The target is the CopG-family transcriptional regulator NikR from Thermoproteaceae.

Target sequence: MGRVRRVSLAIDEDLLKAIDEAMVRVGEVNRSRFINTLISNAIAEQAAGAGGRVFSLVIVMYDHEFGDTEKYVTDIQHEFRDVIRVVTHTHVTDRDCIEVIHAMGDYERIQELTKRLTAIRRGIKYIKVTNIPIPTVS

Starting binder sequence: GRRPYLYVVLEEPGKGVVEVKFYRRPDDPEYEELKREAFEVARQIARLLGWENARMEFKPVEEER

Co-folded model of the target and the binder:
Amino acid sequence: MGRVRRVSLAIDEDLLKAIDEAMVRVGEVNRSRFINTLISNAIAEQAAGAGGRVFSLVIVMYDHEFGDTEKYVTDIQHEFRDVIRVVTHTHVTDRDCIEVIHAMGDYERIQELTKRLTAIRRGIKYIKVTNIPIPTVS
Amino acid sequence: GRRPYLYVVLEEPGKGVVEVKFYRRPDDPEYEELKREAFEVARQIARLLGWENARMEFKPVEEER
């Protein structure tokens, strides 16, 4: 019979502090339940629209002066132009840029886009993908 | 690398810059629609930020070899 599995994780100290503060704000006292809910929601959001067409917001924060990061981000966006509608680009600090990629197309194609951006690695500070399934017209 | 088509939204010094980029060439059937989307997104951002003196500039992408 399946049971709760215990695992050990290395988690940044600042992140643990942020988790505890967030738990207080919503009145949650069970850390394991709070973390499981966060993970469950993140997985469900990423998988939304699997097997079909989606509208996706892909948010990327990167250091535009670190190595060739900006070039790679731009080259990848050009490669996936078939699914990218527009991209907003904002300088939030002297080095940090946020881009919001408005994408529409097959879920699999957009998943490949996000995998390519994640693979840039060290220059990428943050990635979030929000998928909105496009309803099928009957 | 290659440059996208983009609109540049500028504000008075000390405010910042927002760019809205798209990656389709003029021969793409969706080009005019995406161009309109980029302009509208830029206008909405300027309104949201209260940038009354924002300047919009359209820069077509040229293919580099």
């Amino acid at each position: 019979m399946g049971r709760v599995r215990r695992v050990s994780l290395a988690i940044d100290e600042d992140l643990l502090k942020a988790i505890d503060e967030a738990m207080v704000r919503v009145g949650e006292v069970n850390r394991s339940r709070f973390i499981n809910t966060l993970i469950s929601n993140a997985i469900a959001e990423q998988a939304a629209g699997a097997g079909g067409r989606v509208f996706s917001l892909v948010i990327v924060m990167y250091d535009h002066e670190f190595g060739d990061t900006e070039k790679y981000v731009t080259d990848i966006q050009h490669e996936f132009r078939d699914v990218i509608r527009v991209v907003t680009h904002t300088h939030v600090t002297d080095r940090d840029c946020i881009e919001v990629i408005h994408a529409m197309g097959d879920y699999e194609r957009i998943q490949e886009l996000t995998k390519r951006l994640t693979a840039i690695r060290r220059g990428i500070k943050y990635i979030k993908v929000t998928n909105i399934p496009i309803p099928t017209v009957s | 690398g290659r440059r996208p088509y983009l609109y540049v939204v500028l504000e008075e010094p000390g405010k910042g810059v927002v760019e809205v980029k798209f990656y389709r060439r003029p021969d793409d059937p969706e080009y005019e629609e995406l161009k309109r989307e980029a302009f509208e997104v830029a206008r909405q951002i300027a309104r949201l930020l209260g940038w009354e003196n924002a300047r919009m500039e359209f820069k077509p992408v040229e293919e580099e070899r």

All structures and binding changes described here are computational predictions, not experimental observations.

Q: What does V17I/L34F/E37K do to the starting binder, the first baseline?

A: It is predicted to weaken binding. In the baseline's helix, L34 packs against target R85 and E37 forms a salt bridge with it, while V17 only grazes the target. The mutant cannot be placed with confidence. Lysine may repel R85, but that effect is not isolated.

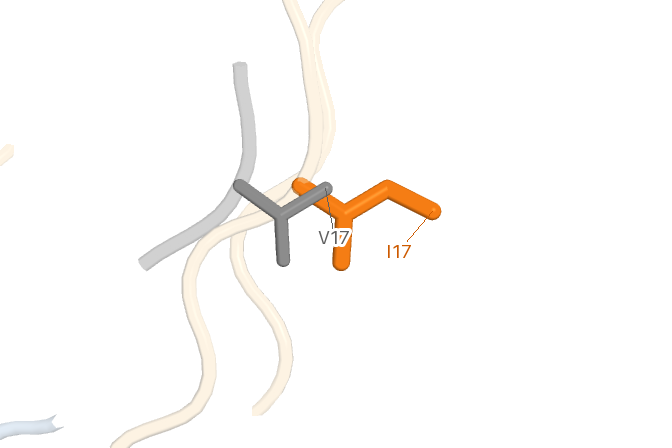
V17I overlaid on the baseline pose, with the old side chain gray, the new one orange and no target residue (otherwise blue) near enough to draw. Dashes in these pictures mark polar contacts in a single prediction; the text counts only contacts that most of the models share.

Q: How does G1R/E19Y fare?

A: It ranks higher and becomes the baseline. On the binder's second strand, Y19 keeps the glutamate's backbone hydrogen bond and packing with target H89. R1 finds no steady partner, though binder R3 now rests against target H78. An aromatic ring may suit H89, but neither mutation is tested alone.

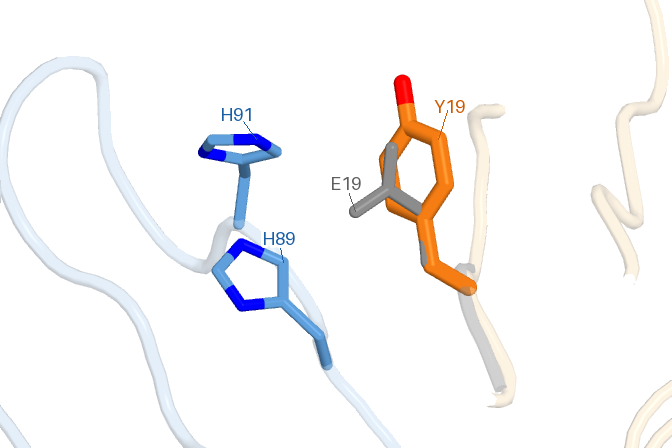
E19Y beside target H89 and H91.

Q: What follows from P4N/E33Q/V41I?

A: Predicted binding is about the same, so the baseline stays. N4 packs against target H78 and I41 against target V86, and contacts appear at target T74 and T88. However, Q33 gives up a salt bridge to target R85, and binder R3 leaves H78. The gains and losses may cancel.

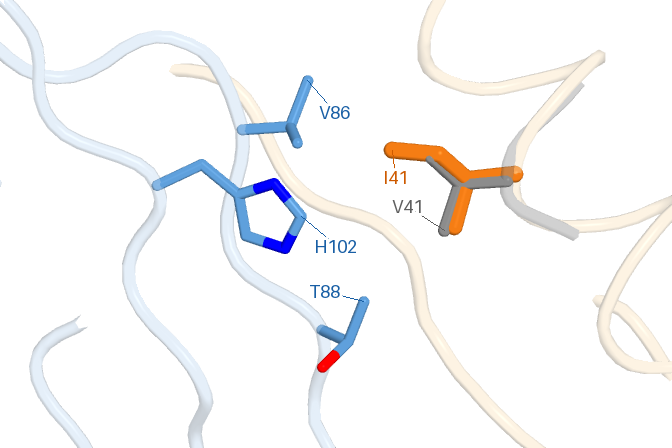
V41I with target V86, T88 and H102.

Q: How does V18I/K21E compare with the baseline?

A: This design is expected to be a weaker binder. Binder K21 pairs its backbone with target V87, packs against it and forms a salt bridge to target E99, whereas V18 hardly touches the target. No reliable pose emerges, but a glutamate facing E99 would plausibly turn attraction into repulsion.

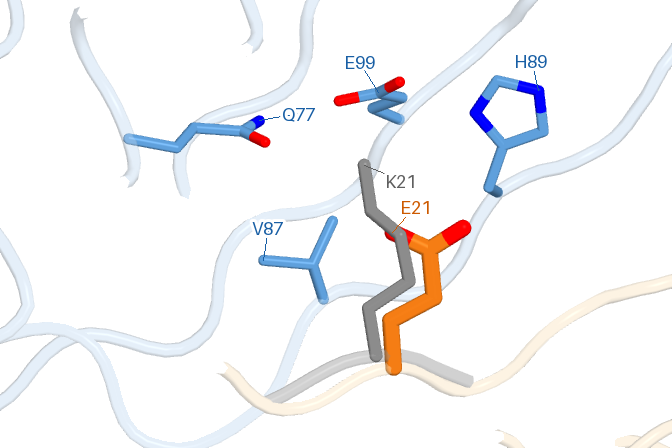
K21E with target Q77, V87, H89 and E99.

Q: What happens with R1G/L6A/V9R/E52S?

A: It ranks far lower. None of these positions, three in the binder's first strand and one in a loop, holds a steady target contact in the baseline, and the mutant's placement is uncertain. The contacts do not explain the drop.

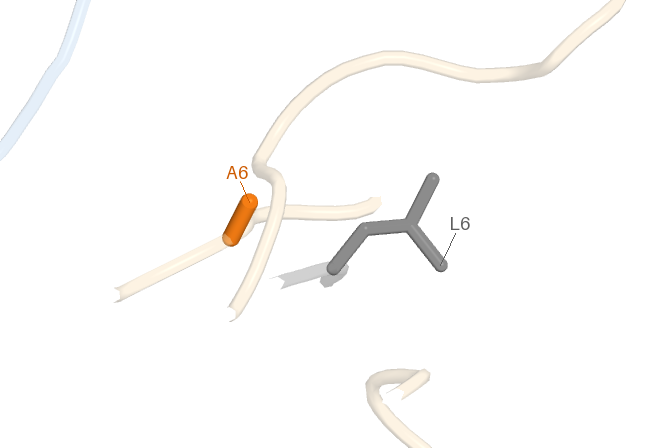
L6A overlaid on the baseline pose, with no target residue in range.

Q: What is the effect of K21L/A38M?

A: The pair is predicted to weaken binding greatly. Leucine cannot keep the salt bridge from binder K21 to target E99, and methionine adds bulk where A38 just brushes target V86. Without a trustworthy pose, lost charge and crowding both remain possible causes.

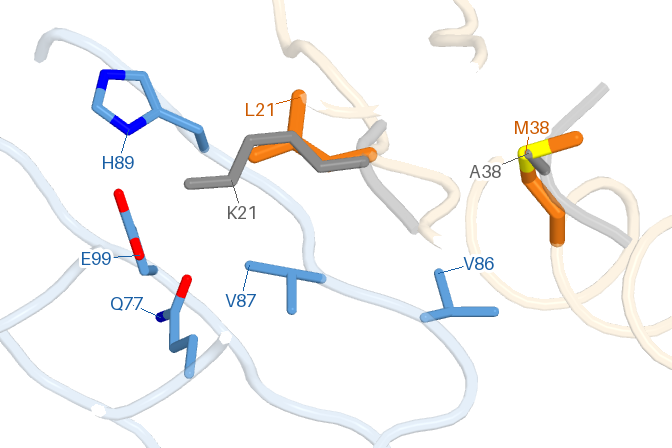
K21L and A38M near target V86, V87 and E99.

Q: Where does R3F/P4Y/K21R rank?

A: It ranks higher, and all three mutations carry forward. R21 keeps the lysine's contacts with target V87 and E99 and adds a hydrogen bond to target Q77. F3 loses the arginine's hold on target H78, which Y4 only skims, while binder V20 gains packing on target T88. Arginine's broad, charged tip may help by reaching two partners, though it is not tested separately.

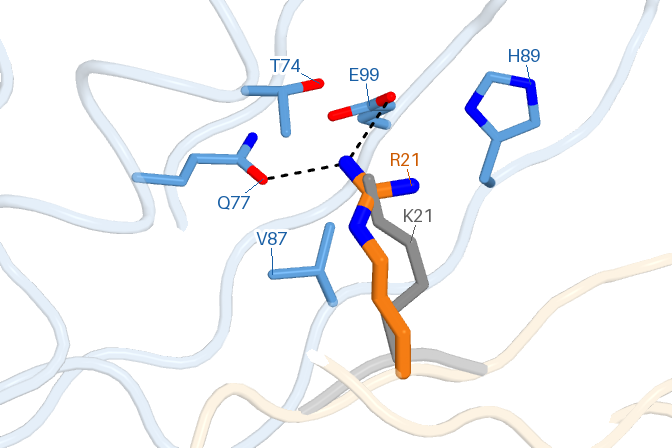
K21R among target T74, Q77, V87, H89 and E99.

Q: What does R47K do?

A: The ranking hardly moves, and the mutation is not kept. This helix position stays positive, and neither side chain makes lasting contact with the target.

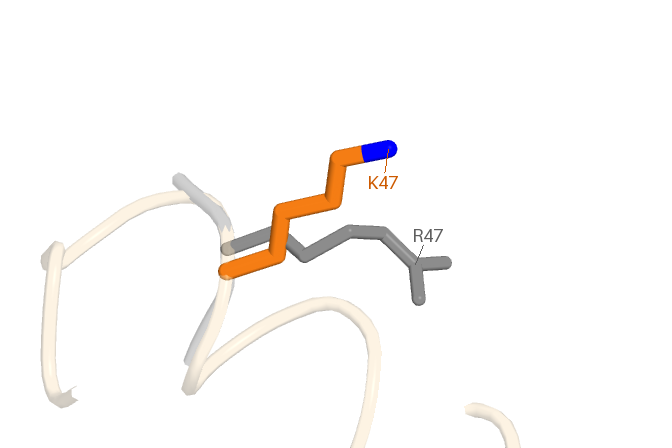
R47K, with no target residue close enough to show.

Q: How does Y19W/R24M/L34E fare?

A: A much weaker binder is expected. In the baseline, Y19 lies against target H89, R24 hydrogen-bonds to the backbone of target R81, and L34 packs on target R85. The new complex is too uncertain to read. Methionine lacks arginine's hydrogen-bond donors, but the larger ring or the lost leucine could also be responsible.

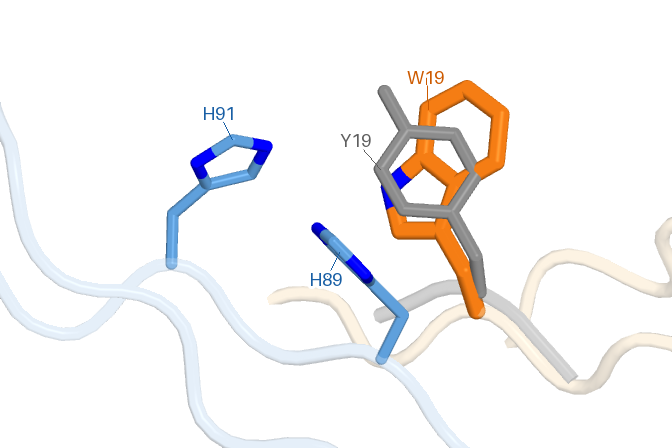
Y19W beside target H89 and H91.

Q: What about Y19R/R65Q?

A: It ranks lower. R19 retains the backbone hydrogen bond to target H89 but loses the tyrosine's packing. At the binder's C-terminus, neutral Q65 loses the salt bridge to target D75. Either loss could account for the result.

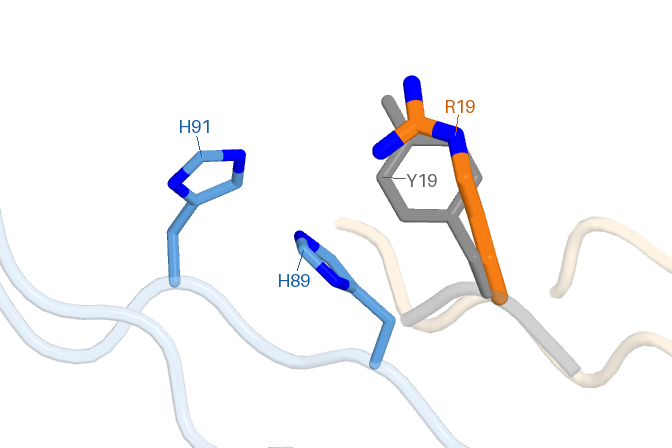
Y19R with target H89 and H91.

Q: What comes of Y4F/R21L/A38V/E63P?

A: It is predicted to weaken binding sharply. Of the four original residues, only R21 engages the target firmly, and leucine cannot reproduce its polar bonds to target Q77 and E99. No dependable pose confirms this, but it fits the two earlier designs that remove this positive charge.

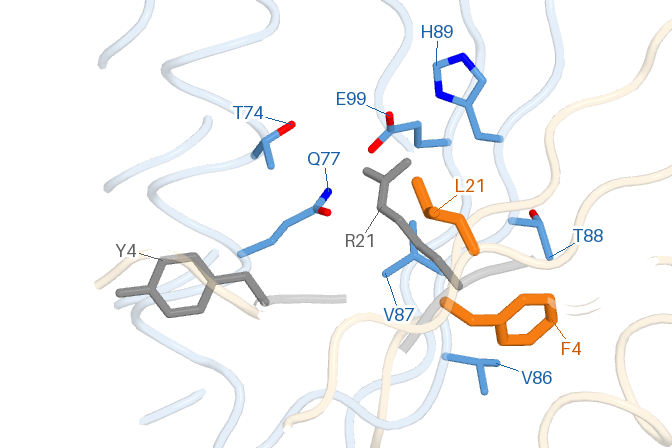
R21L and Y4F overlaid on the baseline pose, near target T74, Q77, V87 and E99.

Q: How does V9R/E12Q/V17Q/I45H compare?

A: It is predicted to strengthen binding greatly and becomes the baseline. The strand residues R9, Q12 and Q17 make no steady target contact, and H45 in the helix touches target T88 less than isoleucine does. The gains lie elsewhere: binder R1 forms a salt bridge with target D75, F3 packs on target T74, and the Y4 backbone hydrogen-bonds to target H78. The first strand may settle differently, but the mutated residues' own contacts do not explain the gain.

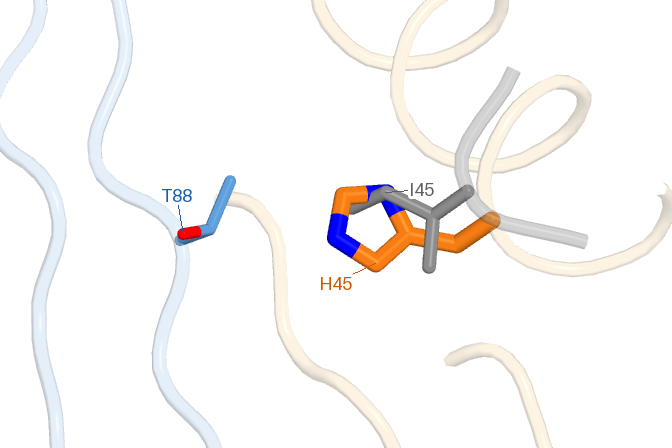
I45H next to target T88.

Q: What does L6A do alone?

A: It ranks higher and is kept. Neither leucine nor alanine at this first-strand position steadily touches the target, so the effect is presumably indirect. Both L6A and V9R also belong to an earlier design that ranks far lower, showing that a group's result need not apply to each member.

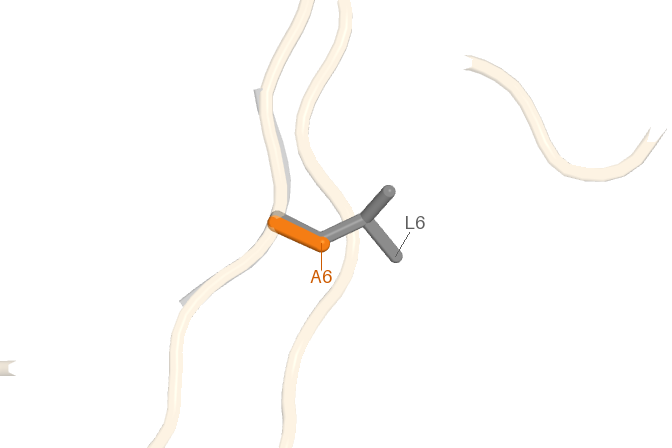
L6A, with no target residue near enough to draw.

Q: What is the outcome of Y4W/E30R/L34V/R65K?

A: The design ranks far lower. W4 loses the tyrosine's hydrogen bonds and packing with target H78 and R81. R30 puts a like charge beside target R85 in place of a salt bridge, and the shorter V34 scarcely reaches R85. K65, though still positive, loses the arginine's bonds to target T74 and D75. A new hydrogen bond from binder R24 to the target D82 backbone apparently cannot compensate.

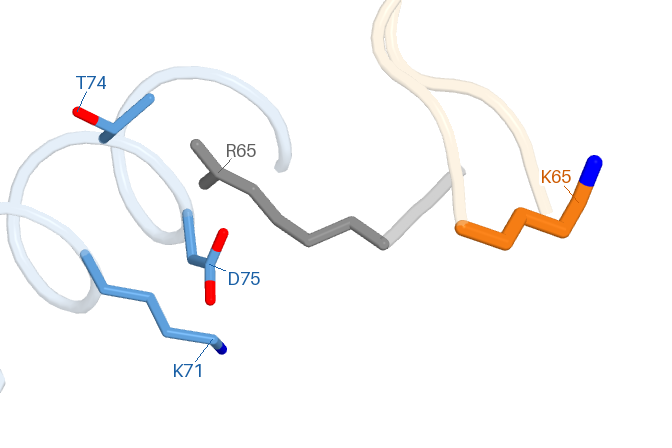
R65K with target K71, T74 and D75.

Q: What happens with Y23Q/R65A?

A: This is expected to be a far weaker binder. In a binder loop, Y23 hydrogen-bonds to target Q77 and spreads across Q77, H78 and R81, whereas glutamine engages only H78. A65 lets go of target T74 and D75. Binder F3, Y4 and Y19 also lose contacts, suggesting that the pair loosens the wider interface.

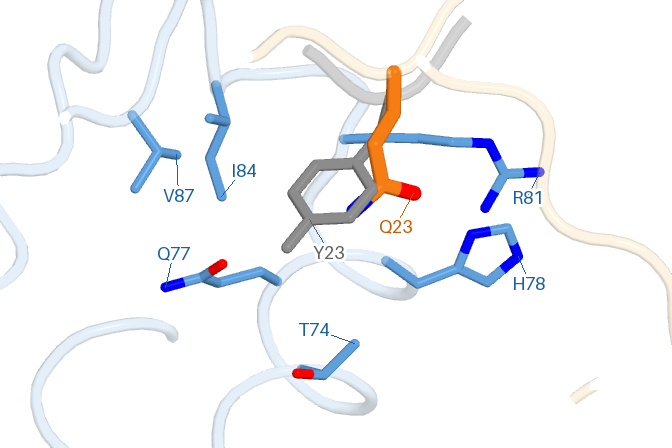
Y23Q near target Q77, H78 and R81.

Q: How does F3M/Y4F/L34A/E37R fare?

A: It is predicted to weaken binding substantially. M3 preserves the packing on target T74 and H78, but F4, lacking the hydroxyl, loses target R81 and most contact with H78. A34 no longer reaches target R85, and R37 packs against it with a like charge. The salt bridges from binder E30 and E33 vanish too, as does the bond from R24 to target R81. Disruption around R85 probably contributes, despite new packing of binder V18 on target T90.

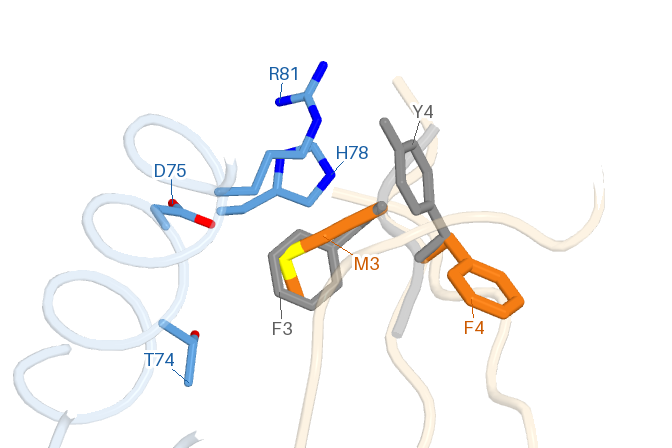
F3M and Y4F with target T74, D75, H78 and R81.

Q: What does E37D change?

A: Predicted binding stays about level, and E37 remains. Aspartate still forms the salt bridge to target R85, suggesting that charge matters more here than length.

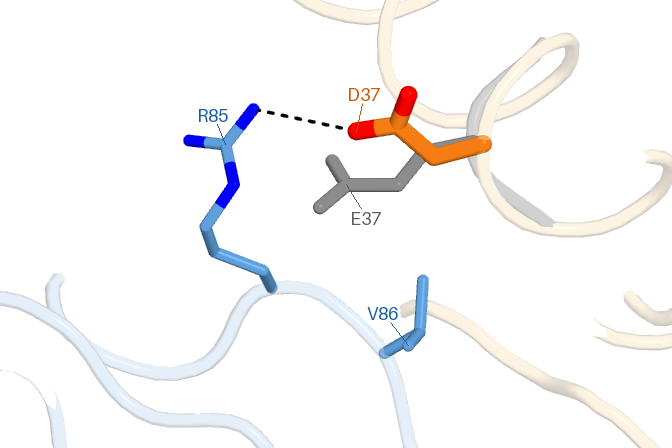
E37D beside target R85 and V86.

Q: Where does V20A rank?

A: It ranks alongside the baseline and is not adopted. Valine on the second strand packs against target V86, which alanine only brushes, so this packing seems to contribute little.

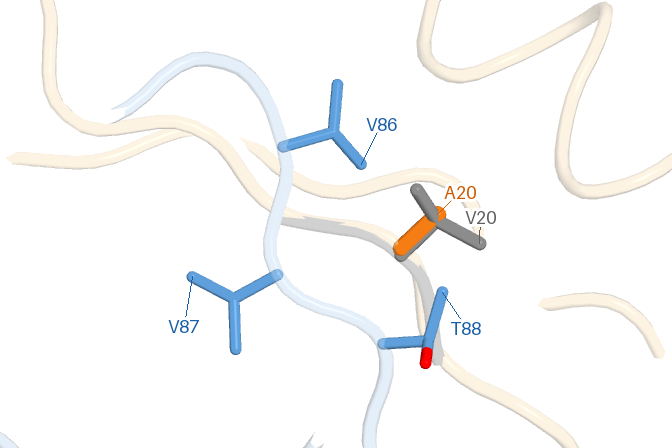
V20A with target V86, V87 and T88.

Q: What is the effect of A38V?

A: Binding is expected to be much the same, and the baseline stands. V38 packs on target V86 from the helix while binder V20 loses that contact, apparently an even trade.

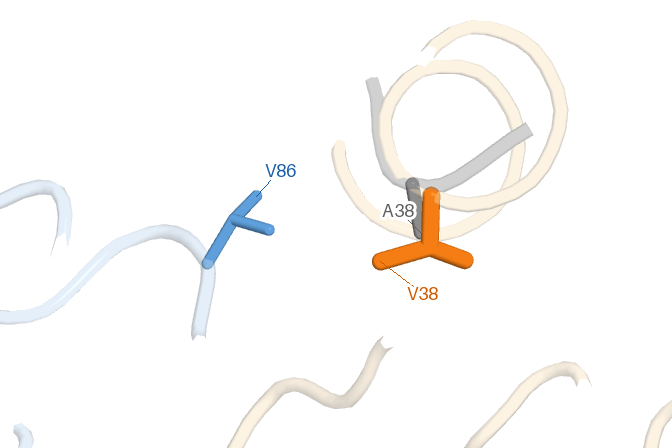
A38V next to target V86.

The best design carries G1R/R3F/P4Y/L6A/V9R/E12Q/V17Q/E19Y/K21R/I45H. It ranks far higher than the start and has a confidently modelled interface.

Final binder sequence: RRFYYAYVRLEQPGKGQVYVRFYRRPDDPEYEELKREAFEVARQHARLLGWENARMEFKPVEEER

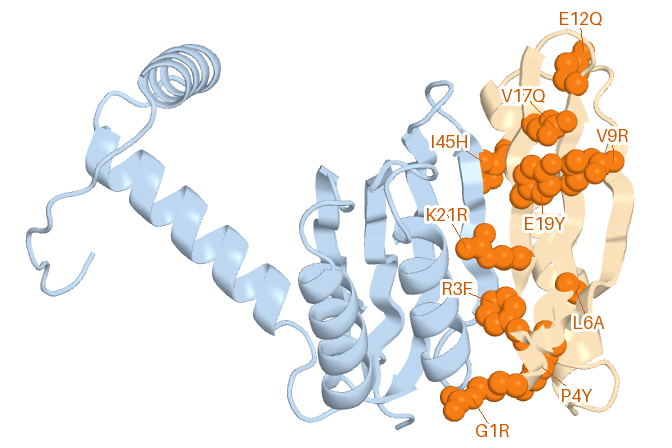
The final complex, with the target pale blue, the binder pale orange and side chains that differ from the start as orange spheres.

The predictions favor a binder strand that pairs its backbone with target V87 and H89. On that strand, they favor tyrosine at 19 against H89 and a positive residue at 21 for target E99, with arginine also reaching Q77. Target R85 is best met by acidic binder residues at 30, 33 and 37, with leucine at 34. Along the target's helix and adjoining loop, binder F3, Y4 and Y23 supply aromatic packing across T74, Q77, H78 and R81, and the tyrosines add hydrogen bonds. Binder R24 holds the backbone of target R81, and binder R65 holds target T74 and D75.

The predictions disfavor positive charge near target R85, acidic or aliphatic residues at binder position 21, and replacing Y4, Y23, L34 or R65, although these lessons come from combined mutations. Modest packing changes around target V86 make little predicted difference, while a position without target contact, such as binder A6, can still matter.